Designing a minibinder against thioredoxin

The surface of thioredoxin that this binder covered was made mostly of loops around the redox-active cysteine pair. It offered an exposed tryptophan, a neighboring hydrophobic patch and backbone groups available for hydrogen bonding, with charged side chains at the edges.

Target sequence: MKPMLLDFSATWCGPCRMQKPILEELEKKYGDKVEFKVVDVDENQELASKYGIHAVPTLIIQKDGTEVKRFMGVTQGSVLAAELDKLL

Starting minibinder, 75 residues: SLEETLERVKEIIRKGEGVPQLIILRTLYRAFVGFKKNRNYRKALEALQVVEKNYPGEIPDLEEEMEIARRKIAQ

Modelled complex:
């Protein structure tokens, strides 16, 4: 399966607004090889709880349904790209 | 009520009750929105001040919203 990058986010979250353009640029490069999904924690409270989301943004990289890496707070695109490259 | 909710959140923060930051910030933001909708600008400002003191940088446009609330109070 393609790796997945989950962005746990909220509309009231300032740092989430800073993370969004970083992920949009990353999706331009990786979108055919990596699935990008934004999860609004207010609309998906059960899912956020299942993943143990205690703050936003939280970025989770998965491969074959298994969490590979987790980042809390605004994360640079180069850091995310390096982790994604390991899975491709 | 919104007022009771705000006072409870302030107590949770003061006592360090271990409530996740996500829940605290969501609750404060919703209180701010509710107070603003009800034109209770003093309480709307108070909710934002709690965020500013304890969670700087976590709510977008915080300084702008605080200035708006201050102007409404002064009217």
């Amino acid at each position: 399966m393609k790796p997945m990058l989950l962005d746990f986010s909220a509309t009231w979250c300032g740092p989430c607004r800073m993370q969004k353009p970083i992920l949009e640029e990353l999706e331009k490069k990786y979108g055919d090889k990596v699935e990008f999904k934004v999860v609004d924690v207010d609309e998906n409270q059960e899912l956020a709880s299942k993943y143990g989301i205690h703050a936003v943004p939280t970025l989770i990289i998965q491969k074959d349904g298994t969490e590979v890496k987790r980042f809390m707070g605004v994360t640079q695109g180069s850091v995310l790209a390096a982790e994604l490259d390991k899975l491709l | 009520s919104l007022e009771e909710t705000l006072e409870r959140v302030k107590e949770i923060i003061r006592k360090g009750e271990g409530v996740p930051q996500l829940i605290i910030l969501r609750t404060l933001y919703r209180a701010f929105v509710g107070f603003k909708k009800n034109r209770n600008y003093r309480k709307a400002l108070e909710a934002l001040q709690v965020v500013e003191k304890n969670y700087p940088g976590e709510i977008p446009d915080l300084e702008e919203e605080m200035e708006i609330a201050r102007r409404k109070i002064a009217q």

All the structures and outcomes here came from computational prediction, and none was measured at the bench.

At the start, the binder's second helix laid Leu22, Leu25, Arg26 and Tyr29 against target Trp12, while binder Pro20, just before that helix, rested on target His54. A binder loop containing Glu58, Pro60 and Asp61 met the target stretch from Trp12 to Arg17. Each trial made one edit to the running best, which was initially this design.

Trial 1. Leu6Phe enlarged a residue in the binder's first helix that had no consistent contact with the target. The variant ranked better and became the running best. Phe6 made no lasting contact either, so the interface did not explain the gain. An indirect effect through the packing of the binder's own helices was one possibility.

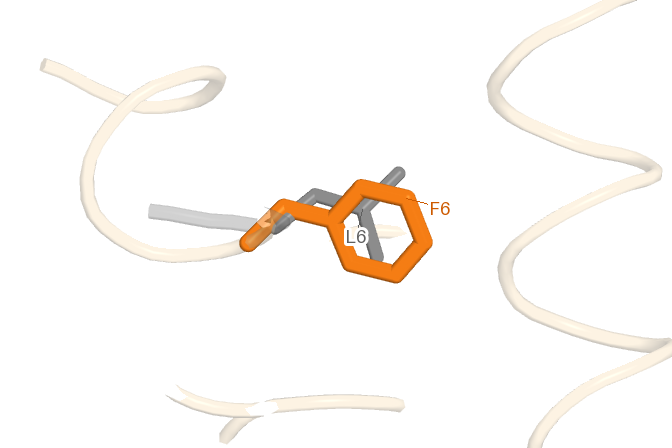
Leu6Phe is shown with the old side chain in gray and the new in orange; target residues, blue in close-ups, are too distant to appear here. In every panel, a dashed line is a polar contact in that particular model; the text goes by what most predictions agree on, which may be fewer bonds.

Trial 2. Arg26Phe replaced the second-helix arginine that lay against target Trp12 and formed a salt bridge with target Asp42. Computed binding went down sharply, and the edit was dropped. The variant could not be placed reliably on the target. A phenyl ring has neither a charge nor a hydrogen-bond donor to offer a carboxylate, so losing the pairing with Asp42 was a likely cause.

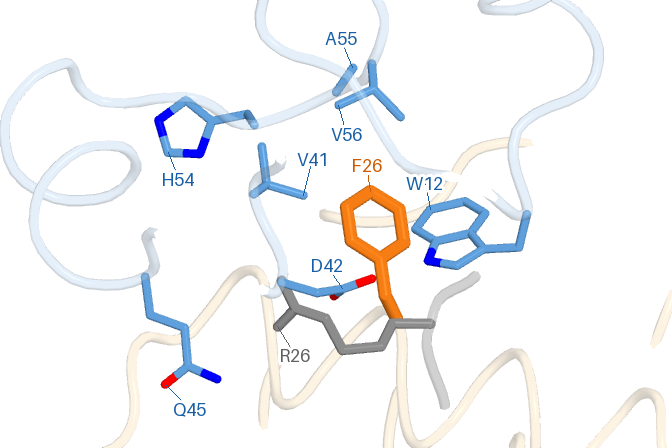
Arg26Phe is shown among target residues including Trp12, Val41, Asp42 and Gln45.

Trial 3. Gln21Leu changed a residue early in the second helix whose backbone was hydrogen-bonded to the backbone of target His54. The predicted effect was neutral, and Gln21 stayed. Leu21 only grazed His54, without the hydrogen bond. That bond appeared dispensable, perhaps because binder Leu22 also held the His54 backbone.

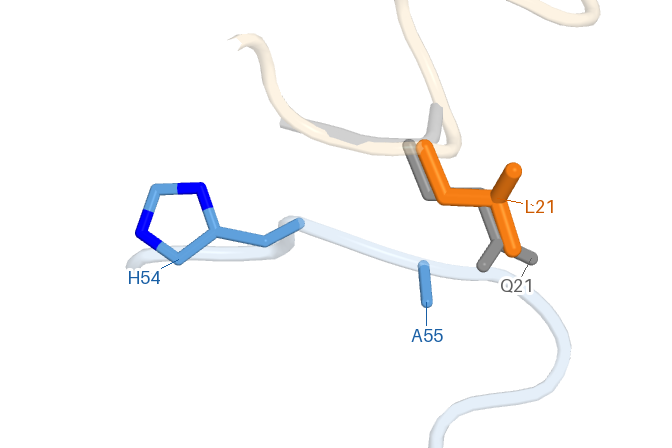
Gln21Leu appears beside target His54 and Ala55.

Trial 4. Gly57Ile added a branched side chain at a binder loop position that had only brushed target Gly14 and Pro15. This scored far below the running best and was discarded. No dependable bound arrangement emerged. Glycine can adopt backbone angles that isoleucine cannot easily reach, so the edit may have distorted the loop leading into the interface.

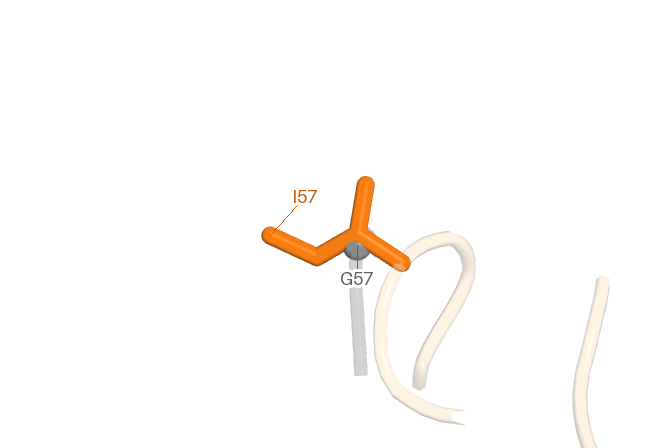
Gly57Ile is shown with no target residue near enough to be drawn.

Trial 5. Ile23Phe put an aromatic ring at a second-helix position with no persistent target contact. It ranked about level with the running best, which kept Ile23. Phe23 did not engage the target either, suggesting that the side chain pointed away from the contact surface and had room for extra bulk.

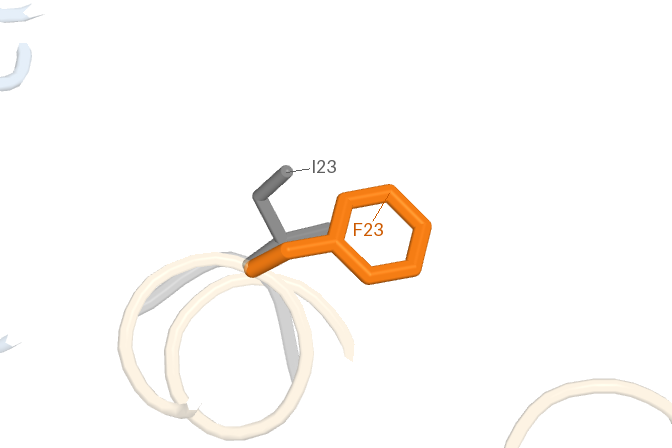
Ile23Phe is seen close up, with no target residue in drawing range.

Trial 6. Pro60Ala removed the binder loop proline that sat against target Trp12, Gly14 and Arg17. The predicted effect was large and positive, and Ala60 joined Phe6 in the running best. Ala60 still touched Arg17 and now formed a backbone-to-backbone hydrogen bond with Trp12, while binder Arg26 lost its packing against Trp12. Proline lacks a backbone NH, so the likely explanation was that alanine supplied a donor for the target's carbonyl.

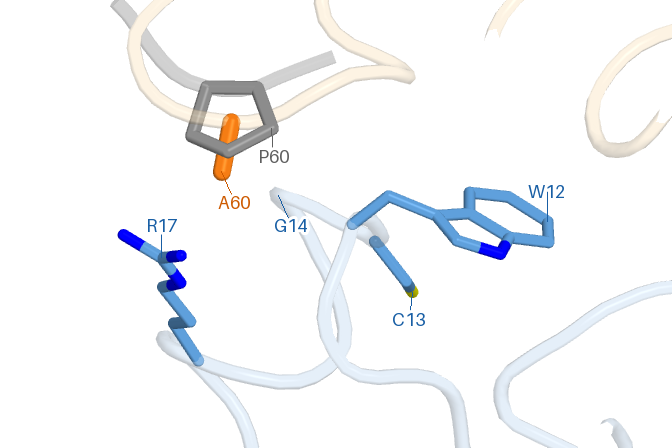
Pro60Ala is shown with target Trp12, Cys13, Gly14 and Arg17.

Trial 7. Ile59Val shortened a binder loop residue that made only glancing contact with target Trp12 and Gly14. Computed binding was essentially unchanged, and the edit was not kept. Val59 skimmed the same residues. Valine is also branched and hydrophobic, which probably let it do the same job.

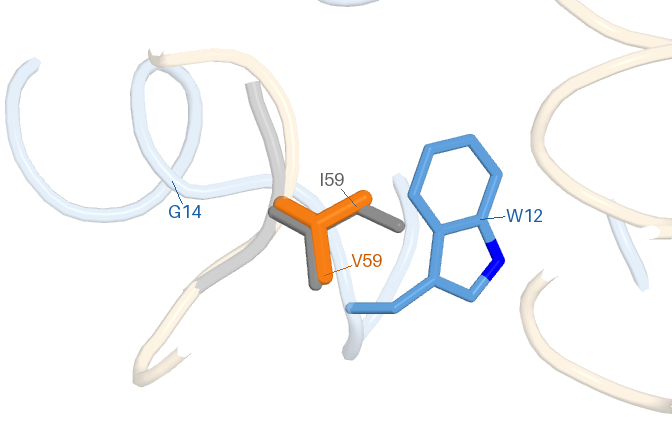
Ile59Val appears next to target Trp12 and Gly14.

Trial 8. Glu58Gln removed the charge from a binder loop residue whose backbone was hydrogen-bonded to that of target Gly14. The two designs ranked about equally, so Glu58 remained. Gln58 preserved the bond, as might be expected for a main-chain interaction, and the negative charge seemed to contribute little.

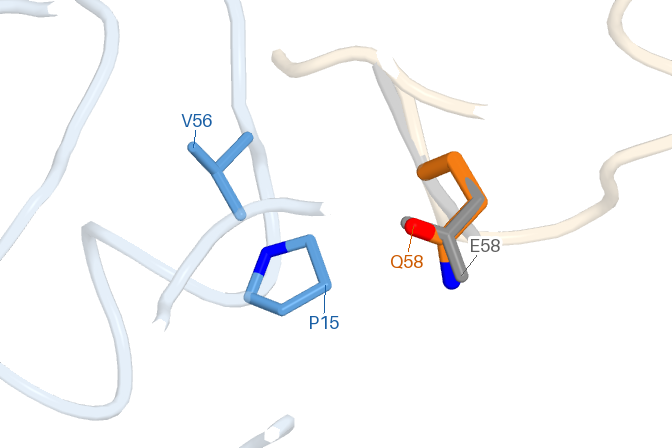
Glu58Gln is drawn with target Pro15 and Val56.

Trial 9. Tyr29His exchanged the second-helix ring that leaned on target Trp12 for a smaller, more polar one. The variant scored on a par with the running best and was not adopted. His29 lay against Trp12 too, suggesting that another flat ring could serve and that the tyrosine hydroxyl was not essential.

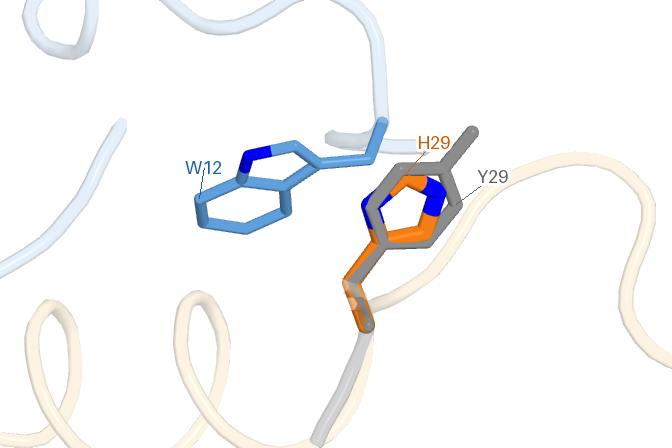
Tyr29His is shown alongside target Trp12.

Trial 10. Ile59Met put a flexible, unbranched side chain where the binder's isoleucine had lightly touched target Trp12 and Gly14. The predicted effect was negligible, and Ile59 stayed. Met59 was just as peripheral, although binder Ala60 gained packing against Trp12. Branching was apparently unnecessary when the replacement had similar hydrophobic bulk.

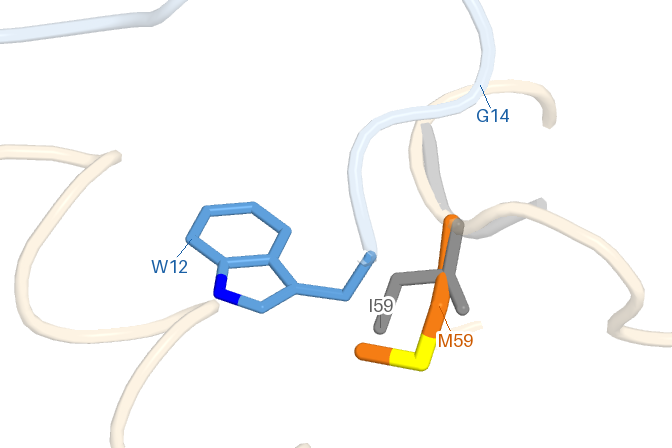
Ile59Met is drawn with target Trp12 and Gly14.

Trial 11. Tyr29Ser replaced the binder ring resting on target Trp12 with a small polar side chain. It ranked far worse and was set aside. Ser29 still contacted Trp12, and binder Arg26 regained its packing there. Since histidine had been tolerated, the likely problem was the missing ring: serine could reach the indole but could cover little of its broad surface.

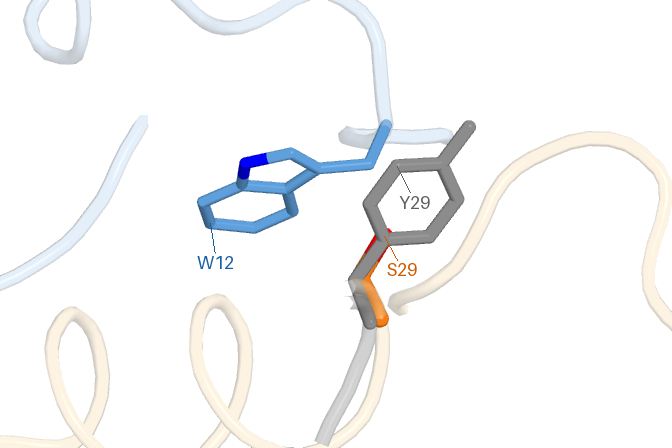
Tyr29Ser appears beside target Trp12.

Trial 12. Ile59Ala cut the binder loop side chain that skimmed target Trp12 and Gly14 down to a methyl group. Computed binding went down steeply, so Ile59 was retained. The prediction gave no trustworthy placement for the binder. With valine and methionine both tolerated, this position seemed to need a minimum of hydrophobic bulk, perhaps to brace the loop against the rest of the binder.

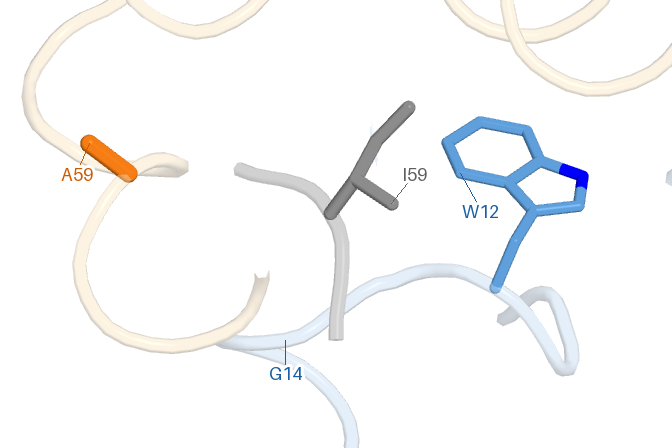
Ile59Ala is overlaid on the earlier design's pose, with target Trp12 and Gly14.

Trial 13. Arg26His altered the binder arginine that, in the running best, hydrogen-bonded to the backbone of target Val41 and formed a salt bridge with target Asp42. The predicted effect was strongly negative, and the edit was rejected. His26 made a hydrogen bond to Asp42, but the salt bridge and the Val41 bond were gone. Being shorter and mostly uncharged, histidine probably could not serve both partners.

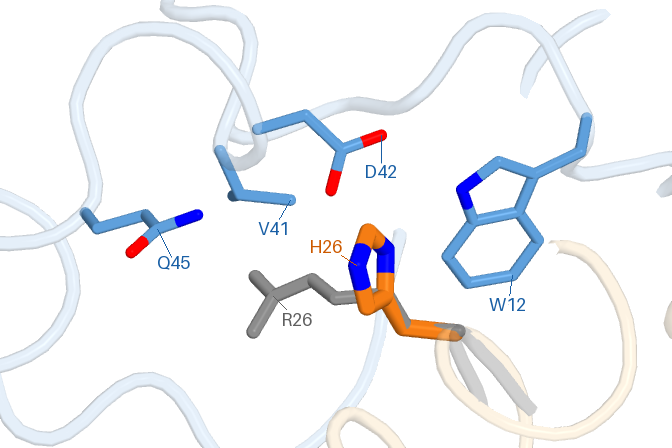
Arg26His is shown with target Trp12, Val41, Asp42 and Gln45.

Trial 14. Leu22Pro changed the second-helix leucine that nestled among target Trp12, Val41, Ile53, His54 and Val56 and shared a backbone hydrogen bond with His54. The edit was predicted to weaken binding greatly and was not carried forward. Pro22 touched target Trp12, His54 and Ala55, losing the hydrogen bond and the contacts with Val41, Ile53 and Val56. Binder Arg26 also lost its bond to Val41 and came to rest against target Trp12 and Asp42. Proline likely did double damage, removing a backbone NH and leaving the hydrophobic patch underfilled.

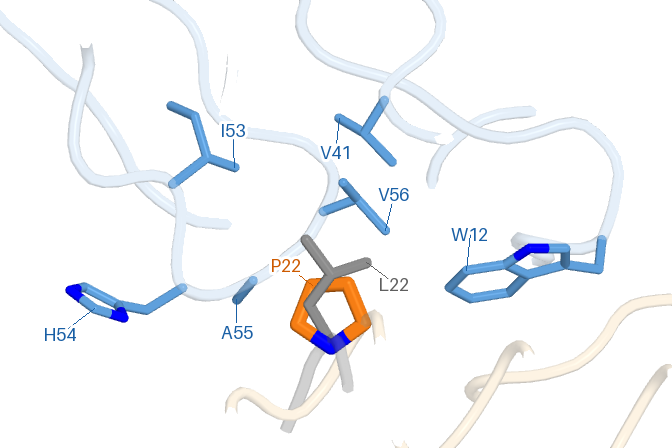
Leu22Pro is drawn among target Trp12, Val41, Ile53, His54, Ala55 and Val56.

Trial 15. Glu58Asn shortened and neutralized the binder loop residue bonded through its backbone to target Gly14. The variant scored below the running best, and Glu58 was kept. Asn58 retained the bond, so the contacts did not account for the decline. Because glutamine had been tolerated, asparagine's shorter reach or different backbone preferences were more plausible causes than the lost charge.

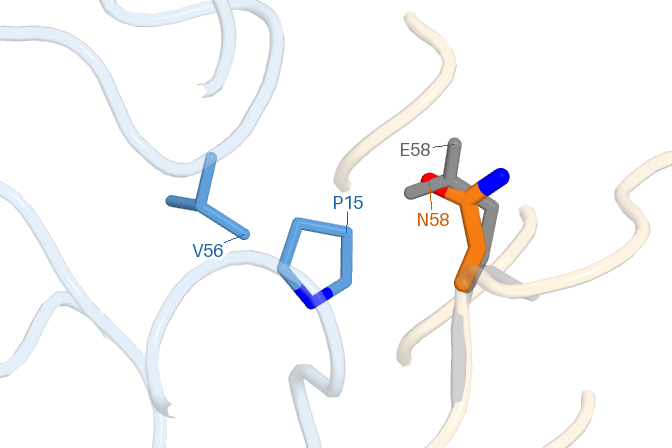
Glu58Asn appears with target Pro15 and Val56.

Trial 16. Ala60Val enlarged the binder loop residue that bonded to the backbone of target Trp12 and touched target Arg17. Computed binding held about steady, leaving Ala60 in place. Val60 kept both interactions and added packing against target Trp12 and Cys13. The extra contact brought no clear benefit, supporting the inference that the backbone NH shared by alanine and valine mattered most.

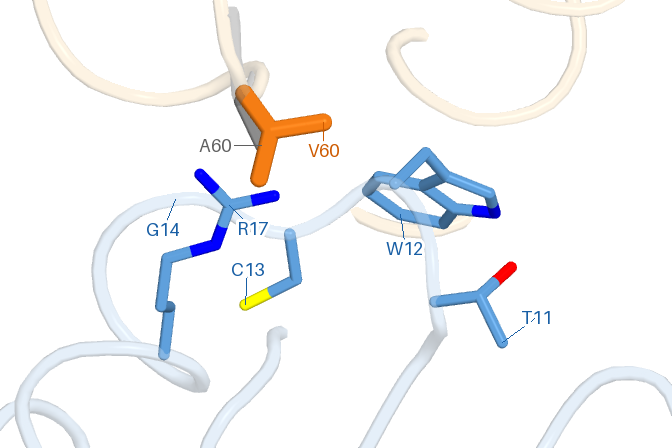
Ala60Val is shown with target Thr11, Trp12, Cys13, Gly14 and Arg17.

Trial 17. Arg26Trp placed a bulky indole where the binder's arginine engaged the backbone of target Val41 and the charge of target Asp42. It scored far below the running best, which kept Arg26. Trp26 hydrogen-bonded to Asp42 but made neither the salt bridge nor the Val41 bond. As with histidine, a neutral donor appeared to be a poor substitute for a long, charged side chain.

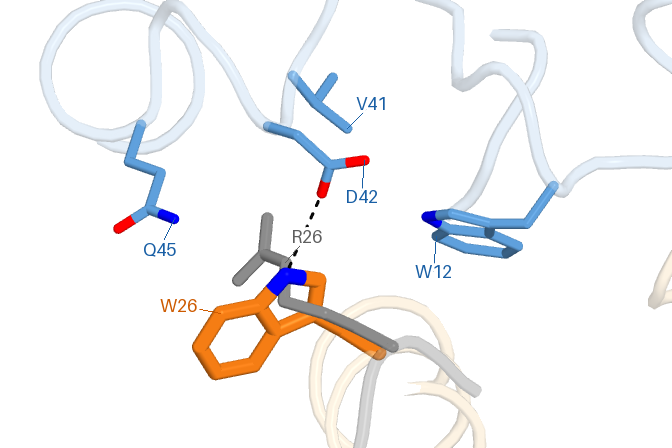
Arg26Trp is drawn beside target Trp12, Val41, Asp42 and Gln45.

The best design overall came from trial 6 and carried Leu6Phe and Pro60Ala. It ranked far better than the starting design, and its interface was predicted with confidence.

Final sequence: SLEETFERVKEIIRKGEGVPQLIILRTLYRAFVGFKKNRNYRKALEALQVVEKNYPGEIADLEEEMEIARRKIAQ

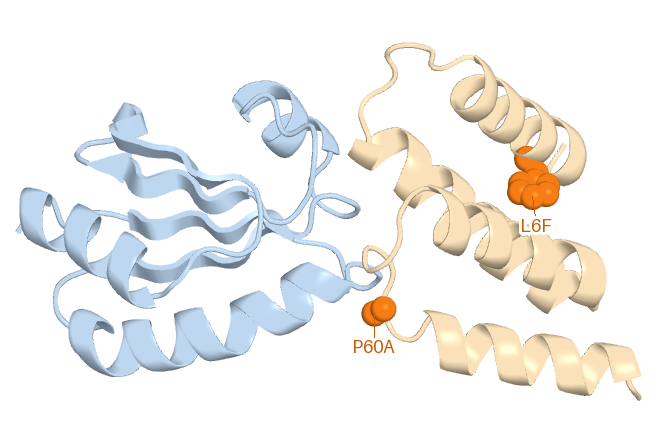
The whole final complex is shown with the target in pale blue, the binder in pale orange and the side chains from Leu6Phe and Pro60Ala as orange spheres.

Taken together, the predictions favored a binder that covered target Trp12 with hydrophobic side chains and hydrogen-bonded to the exposed backbone nearby. On the binder's second helix, that meant a leucine at position 22 to fill the hydrophobic patch and bond to target His54, an arginine at 26 to reach target Val41 and Asp42, and a ring at 29, either tyrosine or histidine. Binder Pro20, Leu25 and Asp61 also contacted target His54, Trp12 and Arg17 respectively, the last through a salt bridge, but their importance was not tested.

In the binder loop, the predictions favored glycine at 57, glutamate or glutamine at 58, a hydrophobic side chain at least as large as valine at 59, and a residue with a backbone NH, such as alanine or valine, at 60. Away from the interface, they preferred phenylalanine to leucine at 6. The choices to avoid, judging by computed binding, were proline at 22 or 60, aromatic replacements for Arg26, serine at 29, isoleucine at 57, alanine at 59 and, less severely, asparagine at 58. Positions 57 and 59 hardly met the target, so light contact alone was a poor guide to which residues could be changed freely.